User: The target is an acyl carrier protein family member from Sporomusaceae: MDKFLEVLAEVLDTEAQFTMDTVLKTIEEWDSLSVVSFAAMADIEYGKKLVASDIKKAQTVKDLYNLVAVE

The starting binder is a nanobody: QVQLVESGGGSVQAGGSLRLSCVASGDTFSIYITGWFRQAPGKEREGVAALIIANGFTYYADSVKGRFTVSLDNAKNTVYLQMNSLKPEDTALYYCAASRSVSARAFLREKELYWGQGTQVTVSA

Backbone model:
Amino acid sequence: MDKFLEVLAEVLDTEAQFTMDTVLKTIEEWDSLSVVSFAAMADIEYGKKLVASDIKKAQTVKDLYNLVAVE
Amino acid sequence: QVQLVESGGGSVQAGGSLRLSCVASGDTFSIYITGWFRQAPGKEREGVAALIIANGFTYYADSVKGRFTVSLDNAKNTVYLQMNSLKPEDTALYYCAASRSVSARAFLREKELYWGQGTQVTVSA
Repeated sequence: MDKFLEVLAEVLDTEAQFTMDTVLKTIEEWDSLSVVSFAAMADIEYGKKLVASDIKKAQTVKDLYNLVAVE
Repeated sequence: QVQLVESGGGSVQAGGSLRLSCVASGDTFSIYITGWFRQAPGKEREGVAALIIANGFTYYADSVKGRFTVSLDNAKNTVYLQMNSLKPEDTALYYCAASRSVSARAFLREKELYWGQGTQVTVSA
């Protein structure tokens, strides 16, 4: 089970199931609150300091994963 | 295992100001969101303000934007709510809350929060 997907579901406070290919706009809970919470999670869990503009450019769940998993 | 103690409530006339304080103690490691809710007589409890500690993001209910300010003093484990331009409609029992989740949505949905006992704010016309 992909730990990133579990952490993302917790950030979104959702029971929705998604995969790396899921389009973020299809997730009802993906909004400005989620962007801010994702930025906080990225810092706490992955040590990545992201800005909101970079997170807002993501189109899929995989795009979010690549923001925290890059090298 | 987190204790939250509110103070600063009281009675004021419309147009007045109050500052609420909430001191956290106990196992405060991994508290990521803190903020304030209120419940007026006969109404459901509503989120008033929230602060995400890691990035400083704040949330305010539309009814209080521009009048209320949430802030944090990490050295004192204290969150504040500065309430200006108070209206009779602000009369309520005010609660401090804290969360171990980074999800602001979960916080506003009141999921698994630590709560204080509340402090009364009364605003007379």

How does it sit?

Expert: Its structure, like every binding outcome here, comes from computation rather than measurement. Numbering is sequential along each chain, not by an antibody scheme.

CDR1 and CDR2 lie along a helical stretch of the target. Binder Y32 rests on target I44, binder I52 and F57 cover target V36, and binder N55 hydrogen-bonds to the V36 backbone. In CDR3, the backbones of V102 and A104 hydrogen-bond to target S37, and S103 to the backbone of target V11. Binder R105, R109 and K111 form salt bridges with the acidic loop residues D31 and D13 of the target.

User: What does the mutation A104L do in the first round?

Expert: It ranks better and is carried forward. This CDR3 position keeps its backbone hydrogen bond to target S37, and leucine also reaches target L33. Burying one hydrophobic side chain against another probably explains the gain.

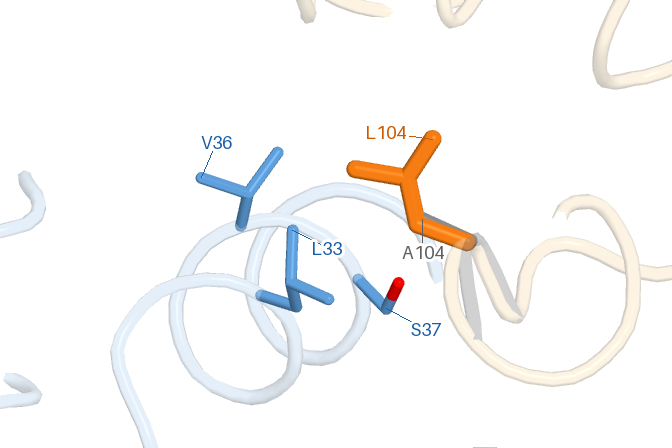
A104L beside target L33, V36 and S37, with the old side chain gray, the new one orange and target residues blue. These views use one predicted model apiece and draw its polar contacts as dashes; the text follows the consensus of the predictions, so the two can differ.

User: What about Y32F, in CDR1?

Expert: The ranking is about the same, so tyrosine stays. Either ring lies against target I44, which suggests the tyrosine hydroxyl contributes little.

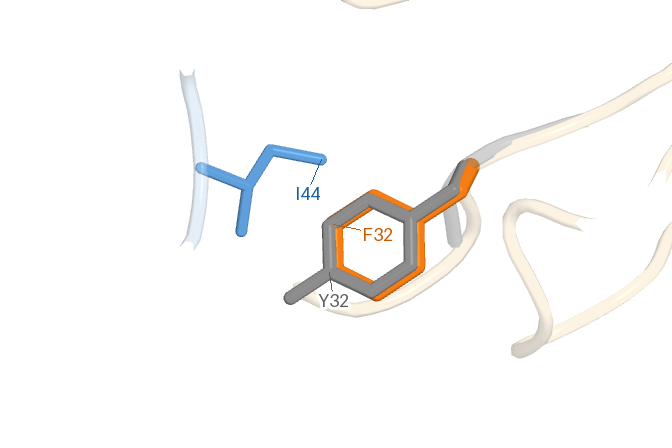
Y32F next to target I44.

User: And S103G, in CDR3?

Expert: The modelled interaction gets weaker. Serine nestles against target V11 and hydrogen-bonds to its backbone, whereas glycine only grazes target V11 and S37. Binder V102 picks up target I44, but that apparently cannot replace the lost anchor. Glycine may also loosen the loop.

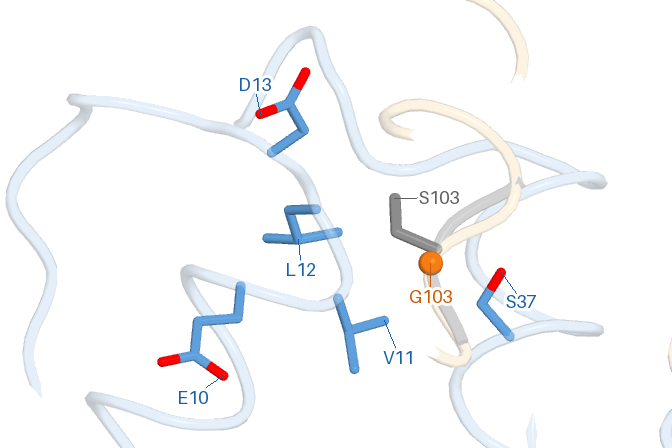
S103G with target V11, S37 and nearby residues.

User: How do I52P and S103D fare together?

Expert: They rank far worse. The model cannot place this binder with confidence, so there are no new contacts to read. Proline could distort CDR2 where isoleucine meets target V36, and aspartate brings a negative charge near target E10 and D13. Either or both could be responsible.

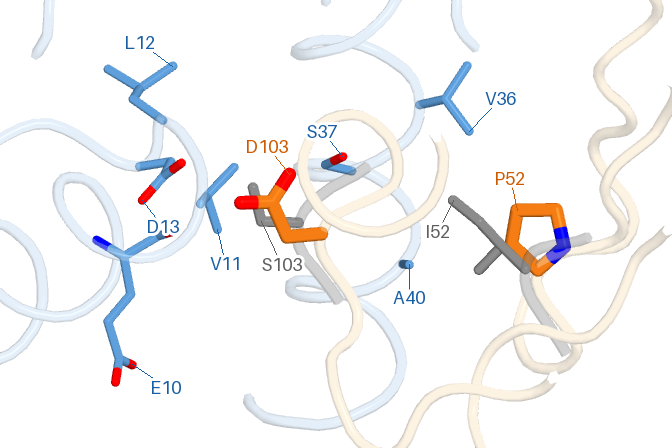
I52P and S103D with target E10, V11, D13 and V36.

User: What happens with R105K, in CDR3?

Expert: It ranks worse than the best design so far. Lysine keeps the salt bridge to target D31 and still touches E29, but loses arginine's hydrogen bonds to target S34 and the backbones of L12 and E29, along with the D13 contact. Binder I52 and L104 also slip off target V36 and L33. Charge alone seems insufficient: arginine's flat guanidinium group can donate hydrogen bonds in more directions.

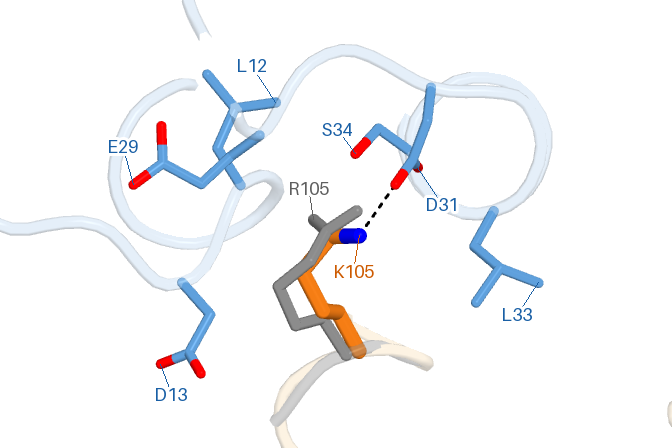
R105K among target L12, D13, E29, D31 and S34.

User: What does A54L do in CDR2?

Expert: The ranking hardly moves, and alanine stays. Alanine already touches target I44, and leucine adds A40 and D43. Perhaps covering the charged aspartate offsets the extra hydrophobic contact.

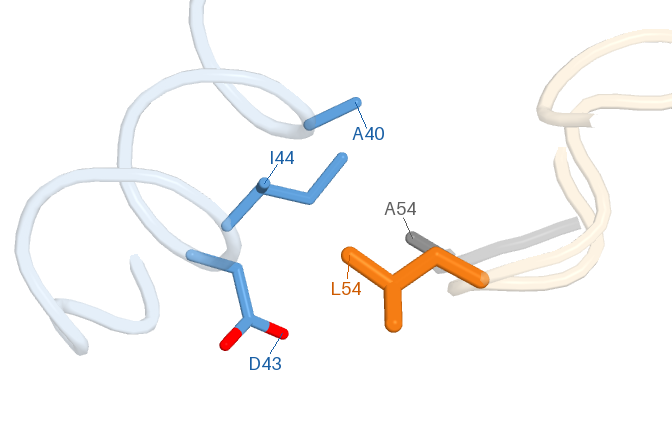
A54L near target A40, D43 and I44.

User: And its neighbor, N55L?

Expert: The predicted interaction gets stronger, and the mutation joins A104L. In the best design going into this round, asparagine no longer makes its starting hydrogen bond and only brushes target V36, A39 and A40. Leucine settles onto A39 and A40. Their methyl groups form a nonpolar patch that plausibly suits leucine better than an amide.

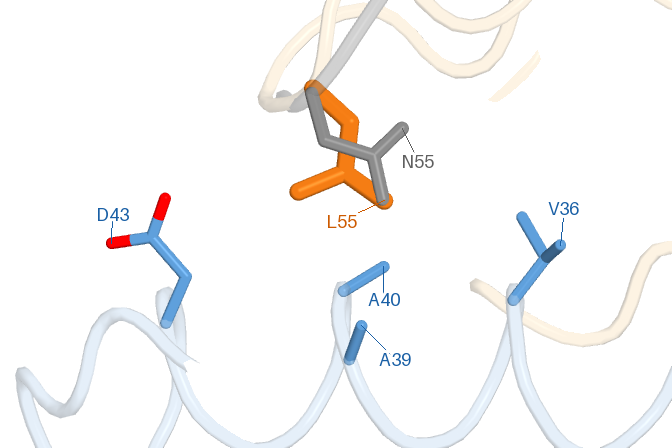
N55L facing target V36, A39, A40 and D43.

User: The next round combines Y32R and A106R. What follows?

Expert: The pair ranks better, and both are kept. Binder R32 leans on target I44, as tyrosine does. In CDR3, alanine merely touches target D13, while R106 adds a salt bridge to it. That bridge is a plausible cause, as is more positive charge facing an acidic target, but neither mutation is tested alone.

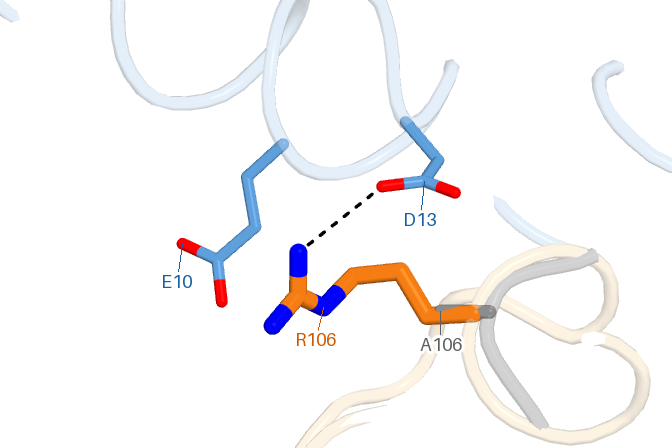
A106R beside target E10 and D13.

User: How does L55I compare?

Expert: It ranks about level, so leucine remains. Isoleucine covers the same target residues, A39 and A40, suggesting that this patch cares more about nonpolar bulk than about where the side chain branches.

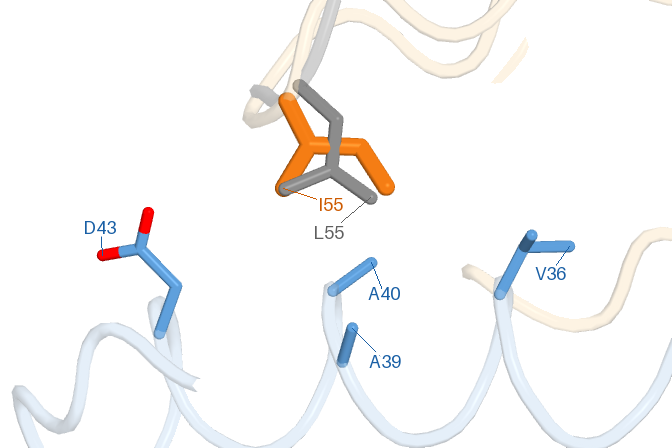
L55I over target A39 and A40.

User: What about L104N?

Expert: The modelled interaction gets far weaker. Asparagine retains the contact with target L33 and the backbone bond to S37, and even adds hydrogen bonds to S37 and the L33 backbone. The contacts alone therefore do not explain the drop. Possibly the new bonds fail to repay the cost of stripping water from an amide and giving up leucine's hydrophobic surface.

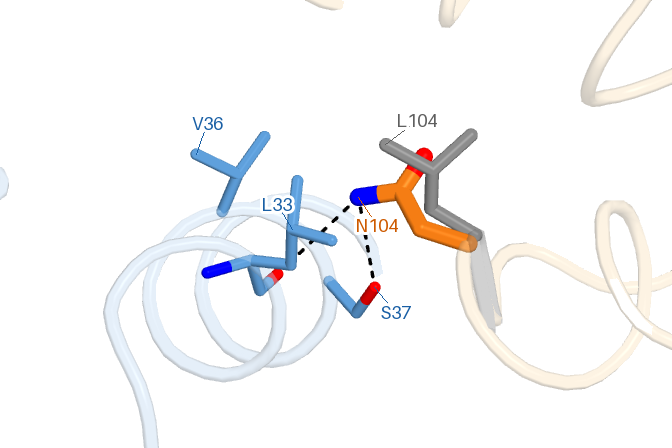
L104N against target L33, V36 and S37.

User: And R106I?

Expert: This one ranks worse. Isoleucine touches target E10 and D13 but cannot form arginine's salt bridge with D13. Binder S101 gains a hydrogen bond to target E10, evidently not enough to compensate. The result supports a positive charge beside these carboxylates.

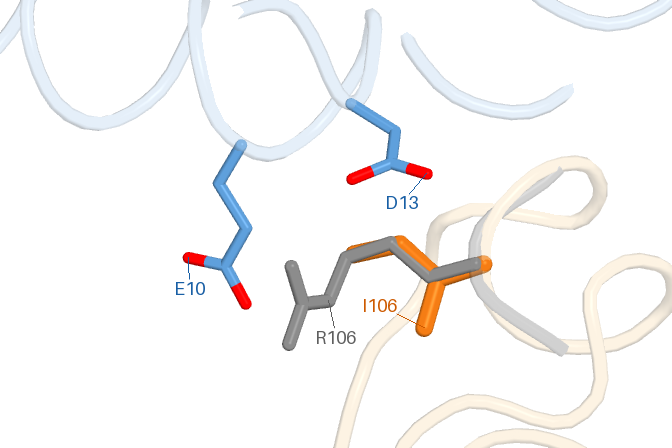
R106I near target E10 and D13.

User: What comes of I52E with L55H, both in CDR2?

Expert: Together they weaken the predicted interaction. Binder I52, by now only skimming target V36 and A40, becomes a glutamate lying against A40. Histidine at 55 trades target A39 for D43 while keeping A40. Binder L104 gains target V36, and binder A54 loses target I44. Polar groups probably suit this nonpolar patch poorly, though the two effects cannot be separated.

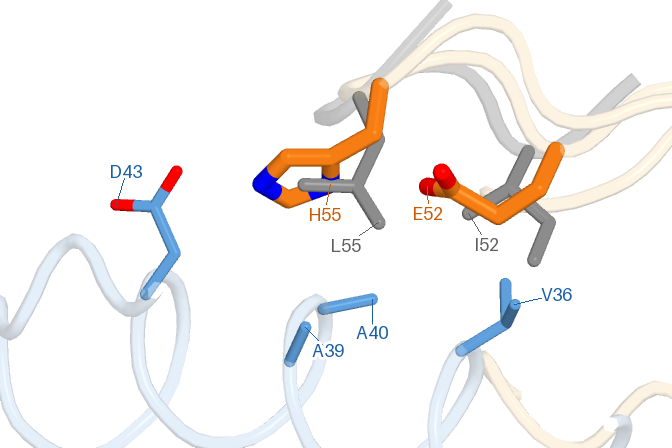
I52E and L55H around target V36, A39, A40 and D43.

User: How about L55N with L104W?

Expert: That design ranks far worse. Asparagine at 55 leaves target A39 and scarcely reaches A40, undoing an earlier gain. Tryptophan at 104 keeps target L33 and the backbone bond to S37, and extends to V36. Its bulk may be awkward, but the reversion at 55 obscures its share of the loss.

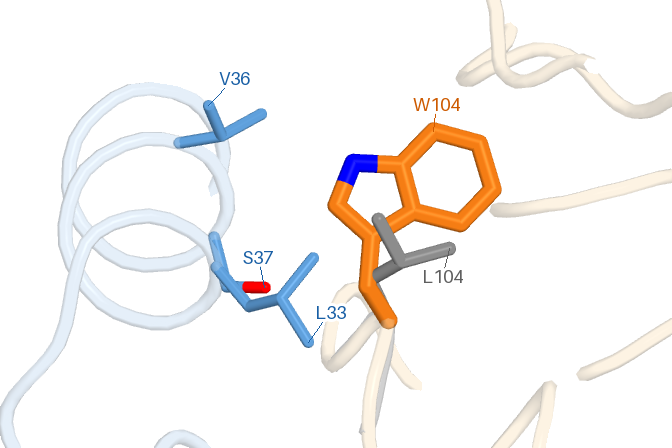
L104W with target L33, V36 and S37.

User: What do A54V and V102P do together?

Expert: The ranking is essentially unchanged, and neither is kept. Valine at 54 adds target A40 and D43 to I44. Proline at 102, in CDR3, keeps target M41 and the backbone bond to S37 but swaps A40 for I44. Binder Y59 meets target L33, while binder S101 and S103 hydrogen-bond to target E10. These extra contacts bring no net predicted benefit.

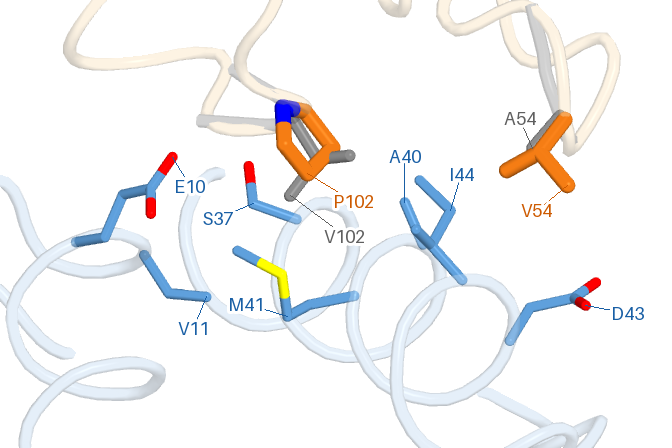
A54V and V102P along target S37, A40, M41, D43 and I44.

User: And S103V?

Expert: The computed interaction gets much weaker. Valine touches target E10 and V11 but has no hydroxyl, and the hydrogen bond to the V11 backbone disappears. So do the bonds from binder V102 to target S37 and from binder R105 to target L12, and binder A54 leaves target I44. New nonpolar contacts with target L33 and I44 do not rescue it. Given the glycine result, serine's small size and hydroxyl seem to hold CDR3 in position.

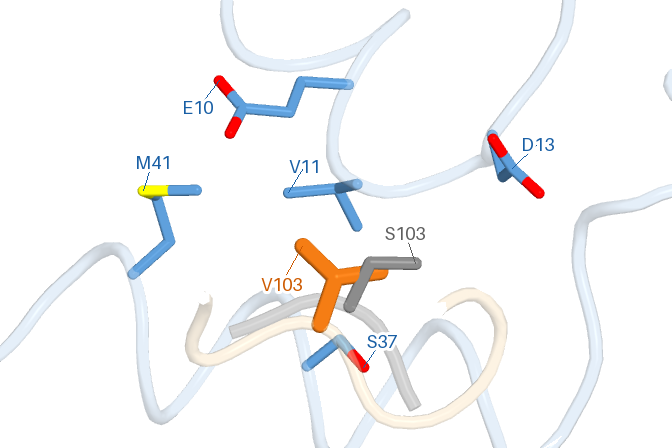
S103V among target E10, V11, D13, S37 and M41.

User: What does V102P do alone?

Expert: It ranks worse than the best design so far. Proline again exchanges target A40 for I44 while keeping M41 and the bond to S37. Losing A40 or stiffening the loop may be the cost. The earlier level result hints that A54V, which reaches A40, compensates.

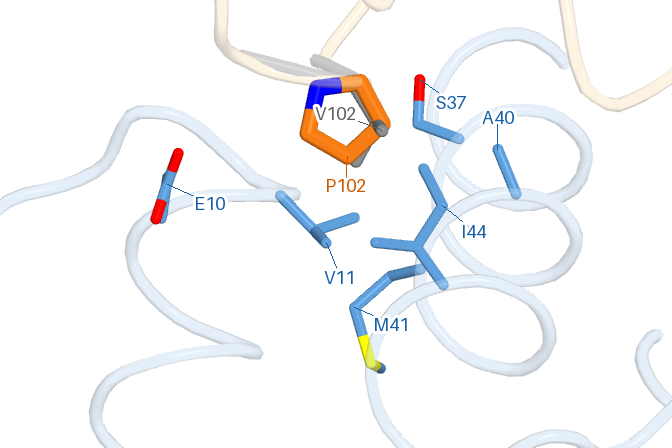
V102P by target S37, A40, M41 and I44.

User: And V102I with L104V?

Expert: The modelled interaction gets weaker. Isoleucine at 102 keeps target A40 and M41 and also presses against V11 and S37. Valine at 104 still touches target L33, and both backbone bonds to S37 survive. No lost contact explains the result. Isoleucine may crowd its site, or the shorter valine may cover L33 less well.

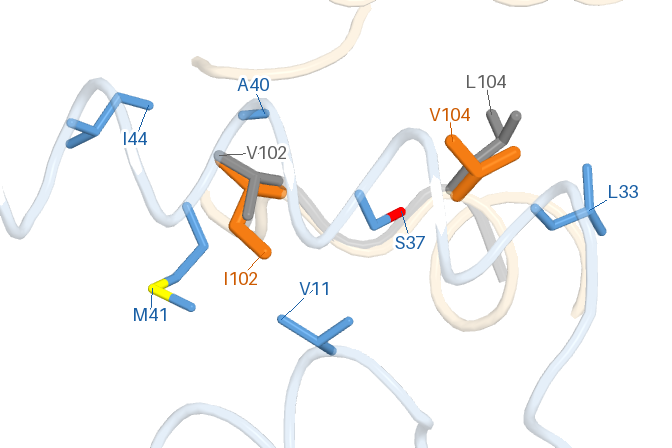
V102I and L104V with target V11, L33, S37, A40 and M41.

User: Which design is best overall?

Expert: The one carrying Y32R, N55L, A104L and A106R: QVQLVESGGGSVQAGGSLRLSCVASGDTFSIRITGWFRQAPGKEREGVAALIIALGFTYYADSVKGRFTVSLDNAKNTVYLQMNSLKPEDTALYYCAASRSVSLRRFLREKELYWGQGTQVTVSA

It ranks far better than the start, and its interface is predicted with confidence.

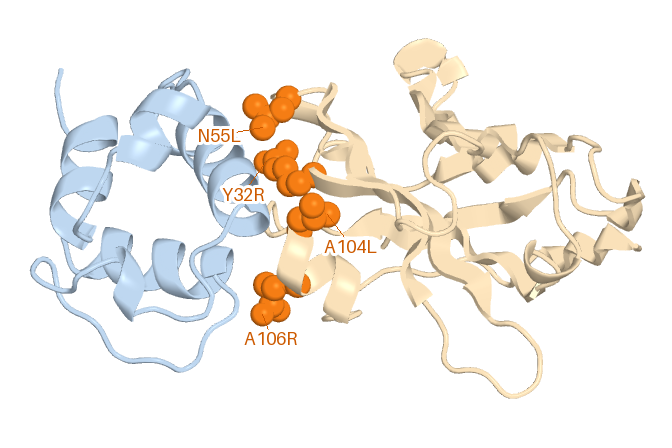
The final complex, with the target pale blue, the binder pale orange and side chains that differ from the start as orange spheres.

User: What does this target want from a binder?

Expert: The predictions favor aliphatic side chains on its helical face and positive charges at its acidic loops. On the helical face, that means leucine at binder 104 against target L33, leucine or isoleucine at binder 55 over target A39 and A40, and valine at binder 102 by target A40 and M41. Binder 32 and 54, near target I44, are more tolerant.

At the loops, the predictions favor arginine at binder 105 for its hydrogen bonds and its salt bridge to target D31, and arginine at 106, alongside R109 and K111, around target D13. Between the two regions, they favor serine at binder 103, bonded to the backbone of target V11.

They argue against asparagine at binder 55 or 104, glycine or valine at 103, lysine at 105, isoleucine at 106 and proline alone at 102. Extra contacts do not reliably help unless their chemistry matches the target surface.